# Reading a nanobody interface on an Entamoeba C2 domain

The most distinctive residue of this site is an arginine on one of the target's strands. It shares its neighborhood with a lysine, so a binder meets a patch of concentrated positive charge. Close by are a glutamate of opposite charge and a small greasy area built around a phenylalanine. The target is a C2 domain-containing protein from Entamoeba; many C2 domains are known for binding membranes. The binder is a nanobody. Both the structures and the effects on binding described here were computed, and no experiment has tested them.

Target sequence: MVIYSVLLNIVSATDLYADITGILEAYVSFKTNRTEKQTTRQYEKSLNPFWCEEFPAVIEDGEEIIFHIKNGKSLKKSVGIASYVFSPMKIGDIRREKIPIKDVGTLTIKITCQNIEQPPYN

Starting nanobody sequence: DVQLQESGGGSVQAGGSLTLSCTASGLIVDLYLFGWYRQAPGKERELIATIFDPDDTDYKDSVQGRFIITRDNTGDNTKSTVTLQMNRLKPEDTAVYYCNTRNRLSGVDTWGQGTRVTVSS

Residues are numbered sequentially along each chain, not by an antibody scheme.

## The site and the starting contacts

The arginine is Arg96 of the target, and the lysine is Lys110. In the starting model, two CDR2 residues of the binder, Asp56 and Asp58, each formed salt bridges with both. Asp56 also lay against the target's Ile94, and Asp58 against its Val11 and Phe50. Between them, the binder's Thr57 gave a backbone hydrogen bond to Arg96, while Thr50 rested on the target's Cys52.

In CDR3, the binder's Arg104 paired with the target's Glu54, lay along Leu7 and hydrogen-bonded to Thr112. From the framework, Leu47 covered Phe50 and Cys52, and Lys60 reached Tyr43 and Phe50. One framework contact looked unfavorable: the binder's Glu44 sat near the target's own Glu44, like charge facing like.

## CDR2 against the basic patch

Trial 1 combined D56P + D58S. The model output was badly impaired binding to the target. Both mutations removed an aspartate that had bridged to Arg96 and Lys110, and the model no longer placed the binder with confidence. Proline and serine carry no charge, so losing the attraction to the basic patch is a likely reason. The starting design was kept.

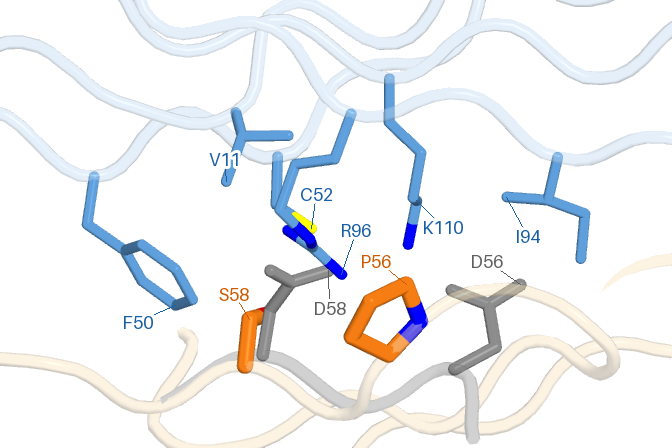
D56P + D58S laid onto the earlier design's pose, with the old side chains gray, the new ones orange and the target's residues, including Arg96, Lys110 and Phe50, blue. The close-ups each come from a single predicted structure, whose polar contacts are dashed; a bond that most other predictions lack is treated as absent in the text.

Consider T57I + D58M, trial 2. Relative to the best design so far, still the starting one, predicted affinity was greatly lowered. Thr57 had contributed through its backbone, and Asp58 through its charge and its contacts with Val11 and Phe50. No reliable placement emerged for the variant. Methionine is greasy enough for Phe50 but cannot answer two positive charges, which may be where the trouble lay. The starting design stood.

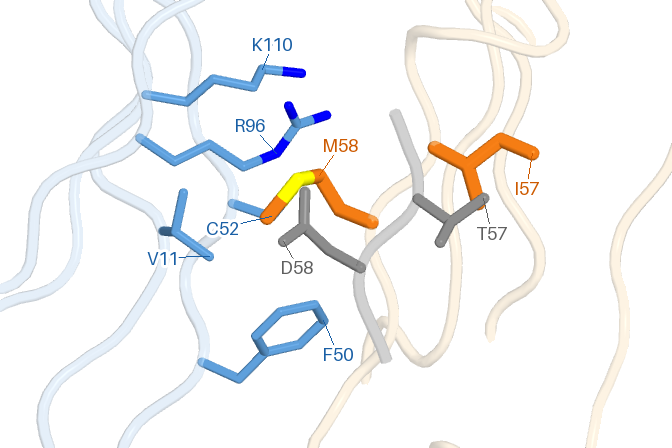
D58M + T57I, with the target's Val11, Phe50, Cys52, Arg96 and Lys110.

Trial 3 paired T50G + D56N, and the prediction was much weaker affinity for the target. Thr50 had rested on Cys52, a contact that glycine, lacking a side chain, could hardly replace. Asparagine is close to aspartate in size but neutral, so it could not keep the salt bridges to Arg96 and Lys110. The model gave no dependable pose, and the two effects cannot be separated. The best design did not change.

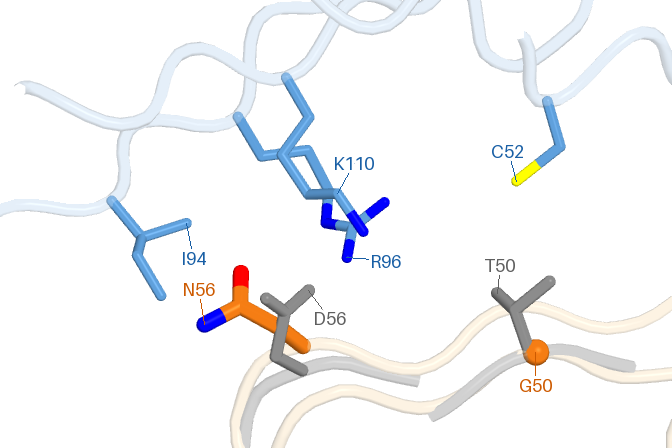
D56N + T50G laid onto the earlier design's pose, with the target's Cys52, Ile94, Arg96 and Lys110.

The predicted affinity of the D53R + D58S variant, trial 4, came out far behind that of the best design so far. Asp53 had only grazed Ile94, whereas Asp58 held both salt bridges. Once again the binder's position could not be modeled with confidence. Together the mutations took two negative charges from the loop and added a positive one, a poor match, one would infer, for a basic patch. The starting design remained the reference.

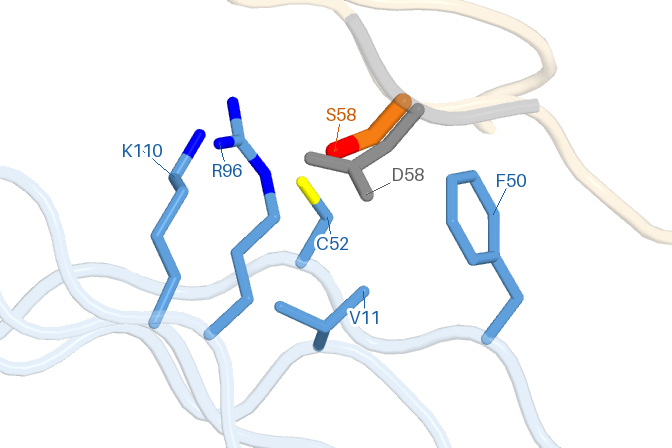
D58S, with the target's Val11, Phe50, Cys52, Arg96 and Lys110.

Trial 5 made D58E + Y59F, and the expected consequence was strengthened binding. Glu58 kept the salt bridges to Arg96 and Lys110 and the contacts with Val11 and Phe50, and it added contacts with Cys52 and Lys110. Residue 59 went on brushing Phe50, now without its hydroxyl. There were costs: Asp56 no longer lay against Lys110, and Thr57 lost its backbone hydrogen bond to Arg96. Glutamate's longer side chain may explain the wider contact, though the pair was never split. Both mutations were carried forward.

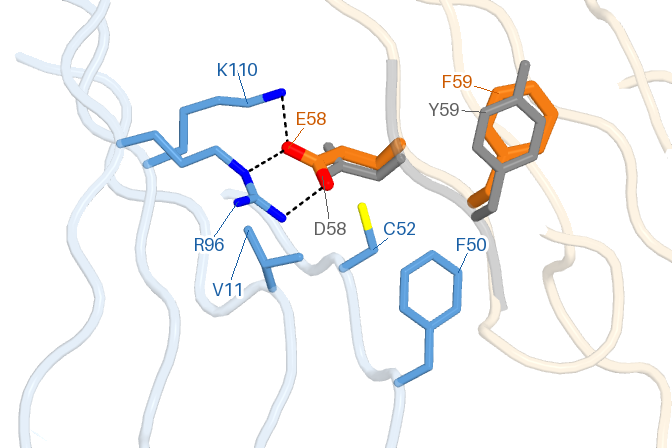
D58E + Y59F, with the target's Val11, Phe50, Cys52, Arg96 and Lys110.

## CDR2 and CDR3, from Phe50 to Glu54

With F59W + R104I on the binder, trial 6, predicted binding was far down versus the best design so far. Phe59 had made only slight contact with Phe50, but Arg104 lay on Leu7 and formed a salt bridge with Glu54. The variant could not be placed with any certainty. Isoleucine might still suit Leu7, yet it has no charge to offer Glu54, a plausible reason for the drop. The design carrying Glu58 and Phe59 was kept.

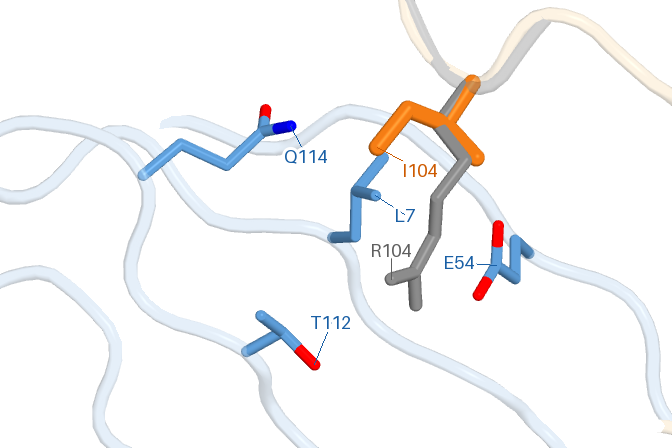
R104I laid onto the earlier design's pose, with the target's Leu7, Glu54, Thr112 and Gln114.

Trial 7 tested E58V + F59V, and the model output was severely impaired binding. Here the pose survived, so the contacts can be compared. Val58 still lay against Phe50, Cys52 and Lys110, but it lost Val11 and both salt bridges. Val59 touched Phe50 as lightly as before. Backbone hydrogen bonds from Asp55 and Thr57 to Arg96 appeared, while Arg104 came near Lys110, like charge to like. The missing carboxylate is the likeliest explanation: greasy contact and new backbone bonds did not appear to make up for it. The best design was unchanged.

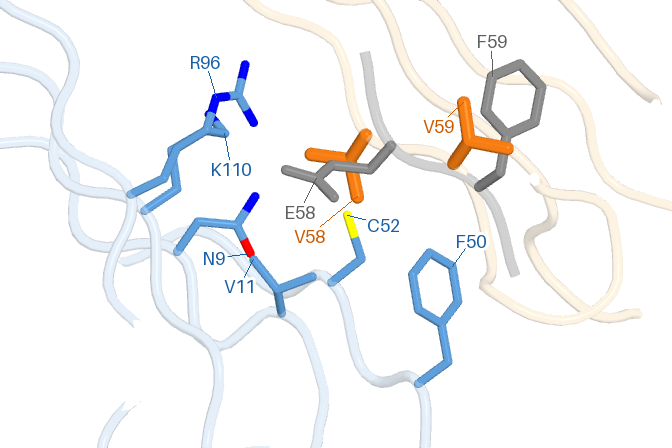
E58V + F59V, with the target's Asn9, Val11, Phe50, Cys52, Arg96 and Lys110.

Consider L33F + R104Q, trial 8. Relative to the best design so far, predicted affinity was again greatly lowered. Leu33, in CDR1, had made only marginal contact with Glu54, whereas Arg104 was bridged to it. The modeled complex was not trustworthy. Glutamine is polar but uncharged, so it could not restore that salt bridge, which probably mattered. Neither mutation was kept.

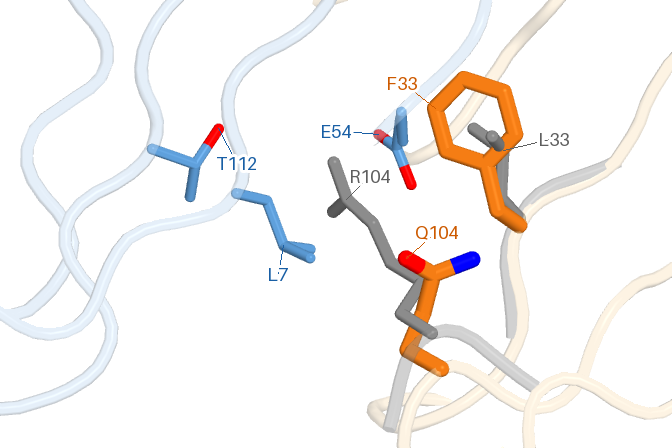
R104Q + L33F laid onto the earlier design's pose, with the target's Leu7, Glu54 and Thr112.

Trial 9 brought T50L + F59L, predicted to weaken affinity for the target by a wide margin. Leu50 still rested on Cys52, Leu59 still skimmed Phe50, and the binder's Phe52 even gained contact with Cys52. Nothing in these contacts explains so large a drop. The best design stayed in place.

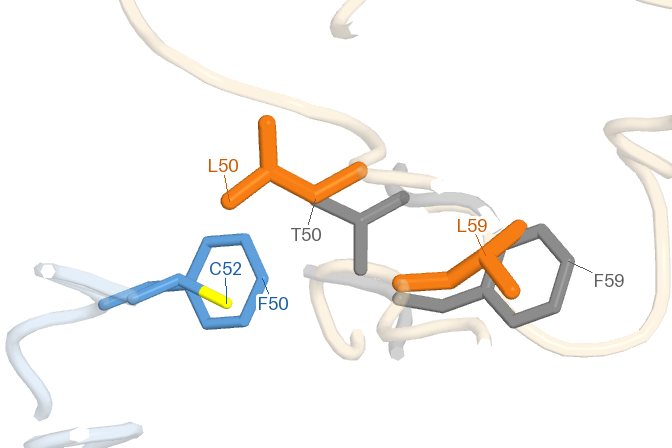
T50L + F59L, with the target's Phe50 and Cys52.

The predicted affinity of the F59I + R104S variant, trial 10, fell far behind that of the best design so far. Serine is small and neutral, so the salt bridge to Glu54 and much of the cover over Leu7 would be expected to go. The model did not commit to a pose, and any share due to Ile59 is unknown. Phe59 and Arg104 were retained.

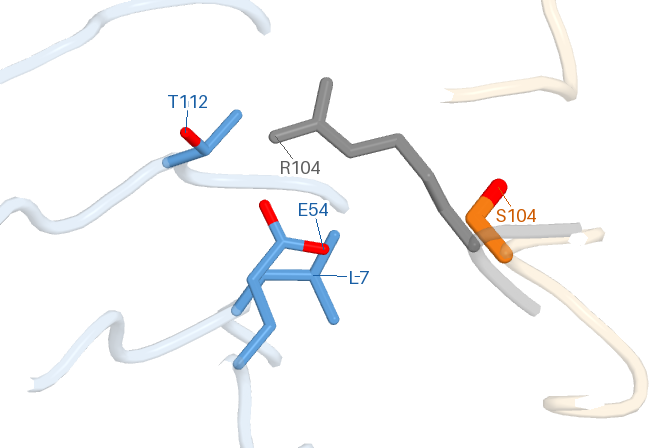
R104S laid onto the earlier design's pose, with the target's Leu7, Glu54 and Thr112.

Trial 11 joined D56E + R104A, and the expected consequence was much weaker binding. Asp56 had been lying on Ile94 and bridging to Lys110, and glutamate preserved its negative charge. Alanine, by contrast, removed the positive charge facing Glu54, which may account for at least part of the loss. With no confident placement, the effect of the longer acid at 56 stayed unresolved. The best design held.

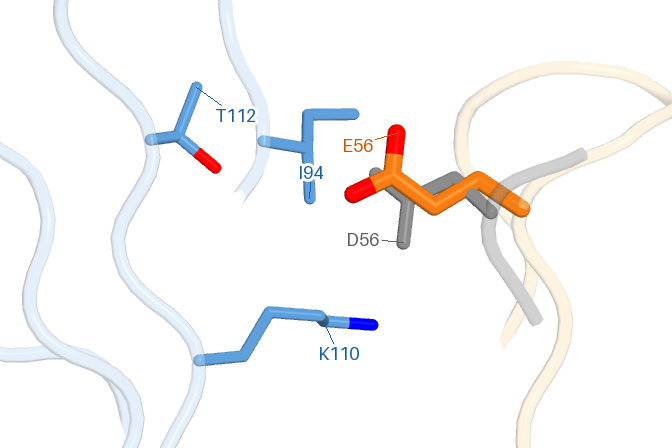
D56E laid onto the earlier design's pose, with the target's Ile94, Lys110 and Thr112.

With T50Y + R104F on the binder, trial 12, predicted binding was far down versus the best design so far. Tyrosine is much bulkier than the threonine that had rested on Cys52, and phenylalanine swapped Arg104's charge for an aromatic ring. Either could have hurt, and the model, unable to settle on a pose, did not show which. Both mutations were dropped.

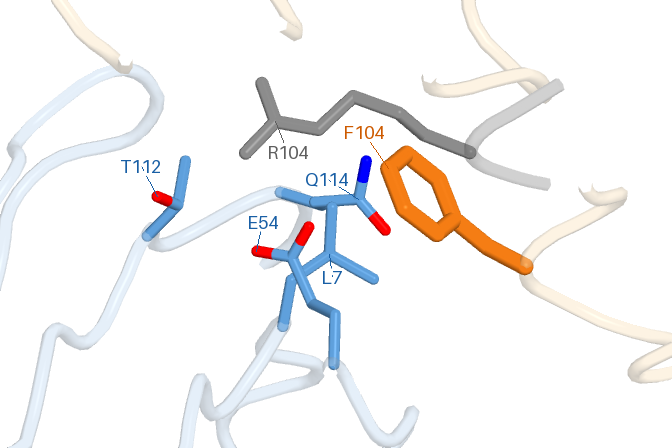
R104F, with the target's Leu7, Glu54, Thr112 and Gln114.

## CDR1 facing Glu54

Trial 13 introduced L33R + D55S, and the model output was improved binding to the target. Where Leu33 had scarcely met Glu54, Arg33 lay against it and formed a salt bridge, while its side chain also hydrogen-bonded to the backbone of Cys52. Asp55 had made no lasting contact with the target, and Ser55 brushed Ile94 only lightly. Opposite charges meeting at Glu54 offer a natural reason, although D55S was not tested alone. Both mutations joined the best design.

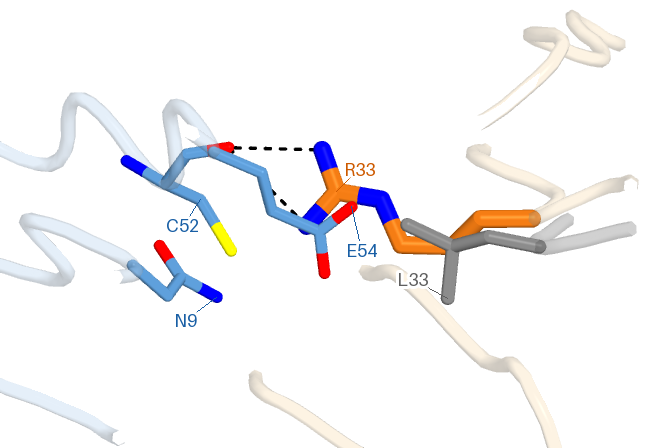
L33R, with the target's Asn9, Cys52 and Glu54.

## CDR2 and CDR3 revisited

Consider E58Y + F59P, trial 14. Relative to the best design so far, now including Arg33 and Ser55, predicted affinity was greatly lowered. Glu58 had joined the greasy area to the basic patch, touching Val11, Phe50 and Cys52 while bridging to Arg96 and Lys110. Tyrosine could offer an aromatic ring but no negative charge, a likely weakness here. Proline may also have disturbed the loop, and no firm pose was available to judge by. The best design was left alone.

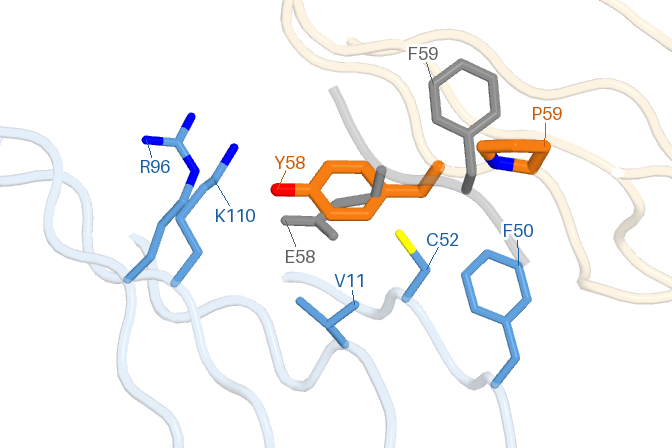
E58Y + F59P, with the target's Val11, Phe50, Cys52, Arg96 and Lys110.

Trial 15 tried F59R + R104N, and the prediction was much weaker affinity for the target. Asparagine is shorter than arginine and neutral, so the pairing with Glu54 was probably lost, even with Arg33 nearby. Arg59 added positive charge to the loop that faces Arg96 and Lys110, which may not have helped. The model found no convincing pose, and the design from trial 13 was kept.

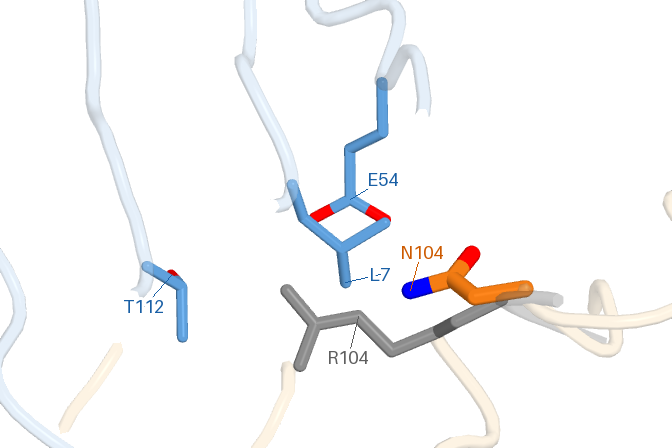
R104N laid onto the earlier design's pose, with the target's Leu7, Glu54 and Thr112.

## The final design

The overall best was therefore the design from trial 13, which carries L33R + D55S + D58E + Y59F. Its predicted binding was far better than that of the starting nanobody, and its interface was modeled with confidence.

Final nanobody sequence: DVQLQESGGGSVQAGGSLTLSCTASGLIVDLYRFGWYRQAPGKERELIATIFDPSDTEFKDSVQGRFIITRDNTGDNTKSTVTLQMNRLKPEDTAVYYCNTRNRLSGVDTWGQGTRVTVSS

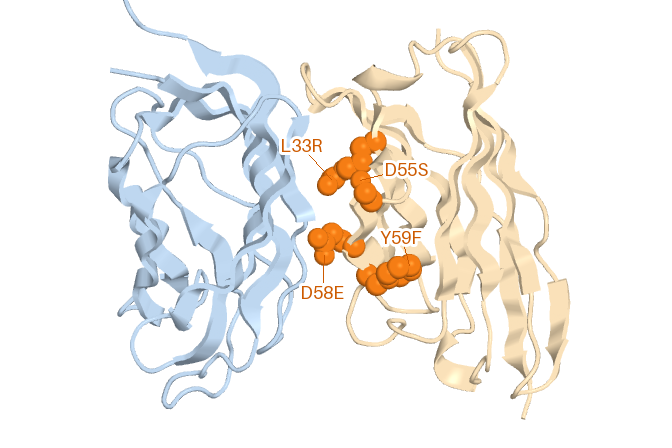
The whole final complex, with the target pale blue, the binder pale orange and the side chains that differ from the start shown as orange spheres.

## What this target wants from a binder

The predictions favor matching charge at two places. Facing Arg96 and Lys110, position 58 of the binder wants a carboxylate that also touches the greasy residues around Phe50. Aspartate served, and glutamate came with a better prediction; serine, methionine, valine and tyrosine all appeared in variants that fared far worse. Aspartate at 56 supports the same patch. Proline, asparagine and glutamate did poorly there, but always with a second mutation, so the verdict on glutamate is especially uncertain.

Facing Glu54, the predictions favor arginine at 104, where it also covers Leu7. Isoleucine, glutamine, serine, alanine, phenylalanine and asparagine all coincided with large predicted losses, though never alone. A second arginine, at 33, looks favorable too, with the caveat that it arrived together with D55S.

Around Cys52 and Phe50, the advice is gentler. Threonine at 50 is the safe choice, since glycine, leucine and tyrosine each appeared in a much weaker variant. Phenylalanine at 59 accompanied a gain, but its contact is slight, and none of its replacements was tested by itself. Leu47 and Lys60 touch Phe50 from the framework and were never varied.

What to avoid, on these predictions, is neutralizing 58 or 104, or adding positive charge to CDR2 near Arg96 and Lys110. Preserved contacts are no guarantee either, as T50L + F59L showed. Testing the paired mutations singly would sharpen most of these lessons.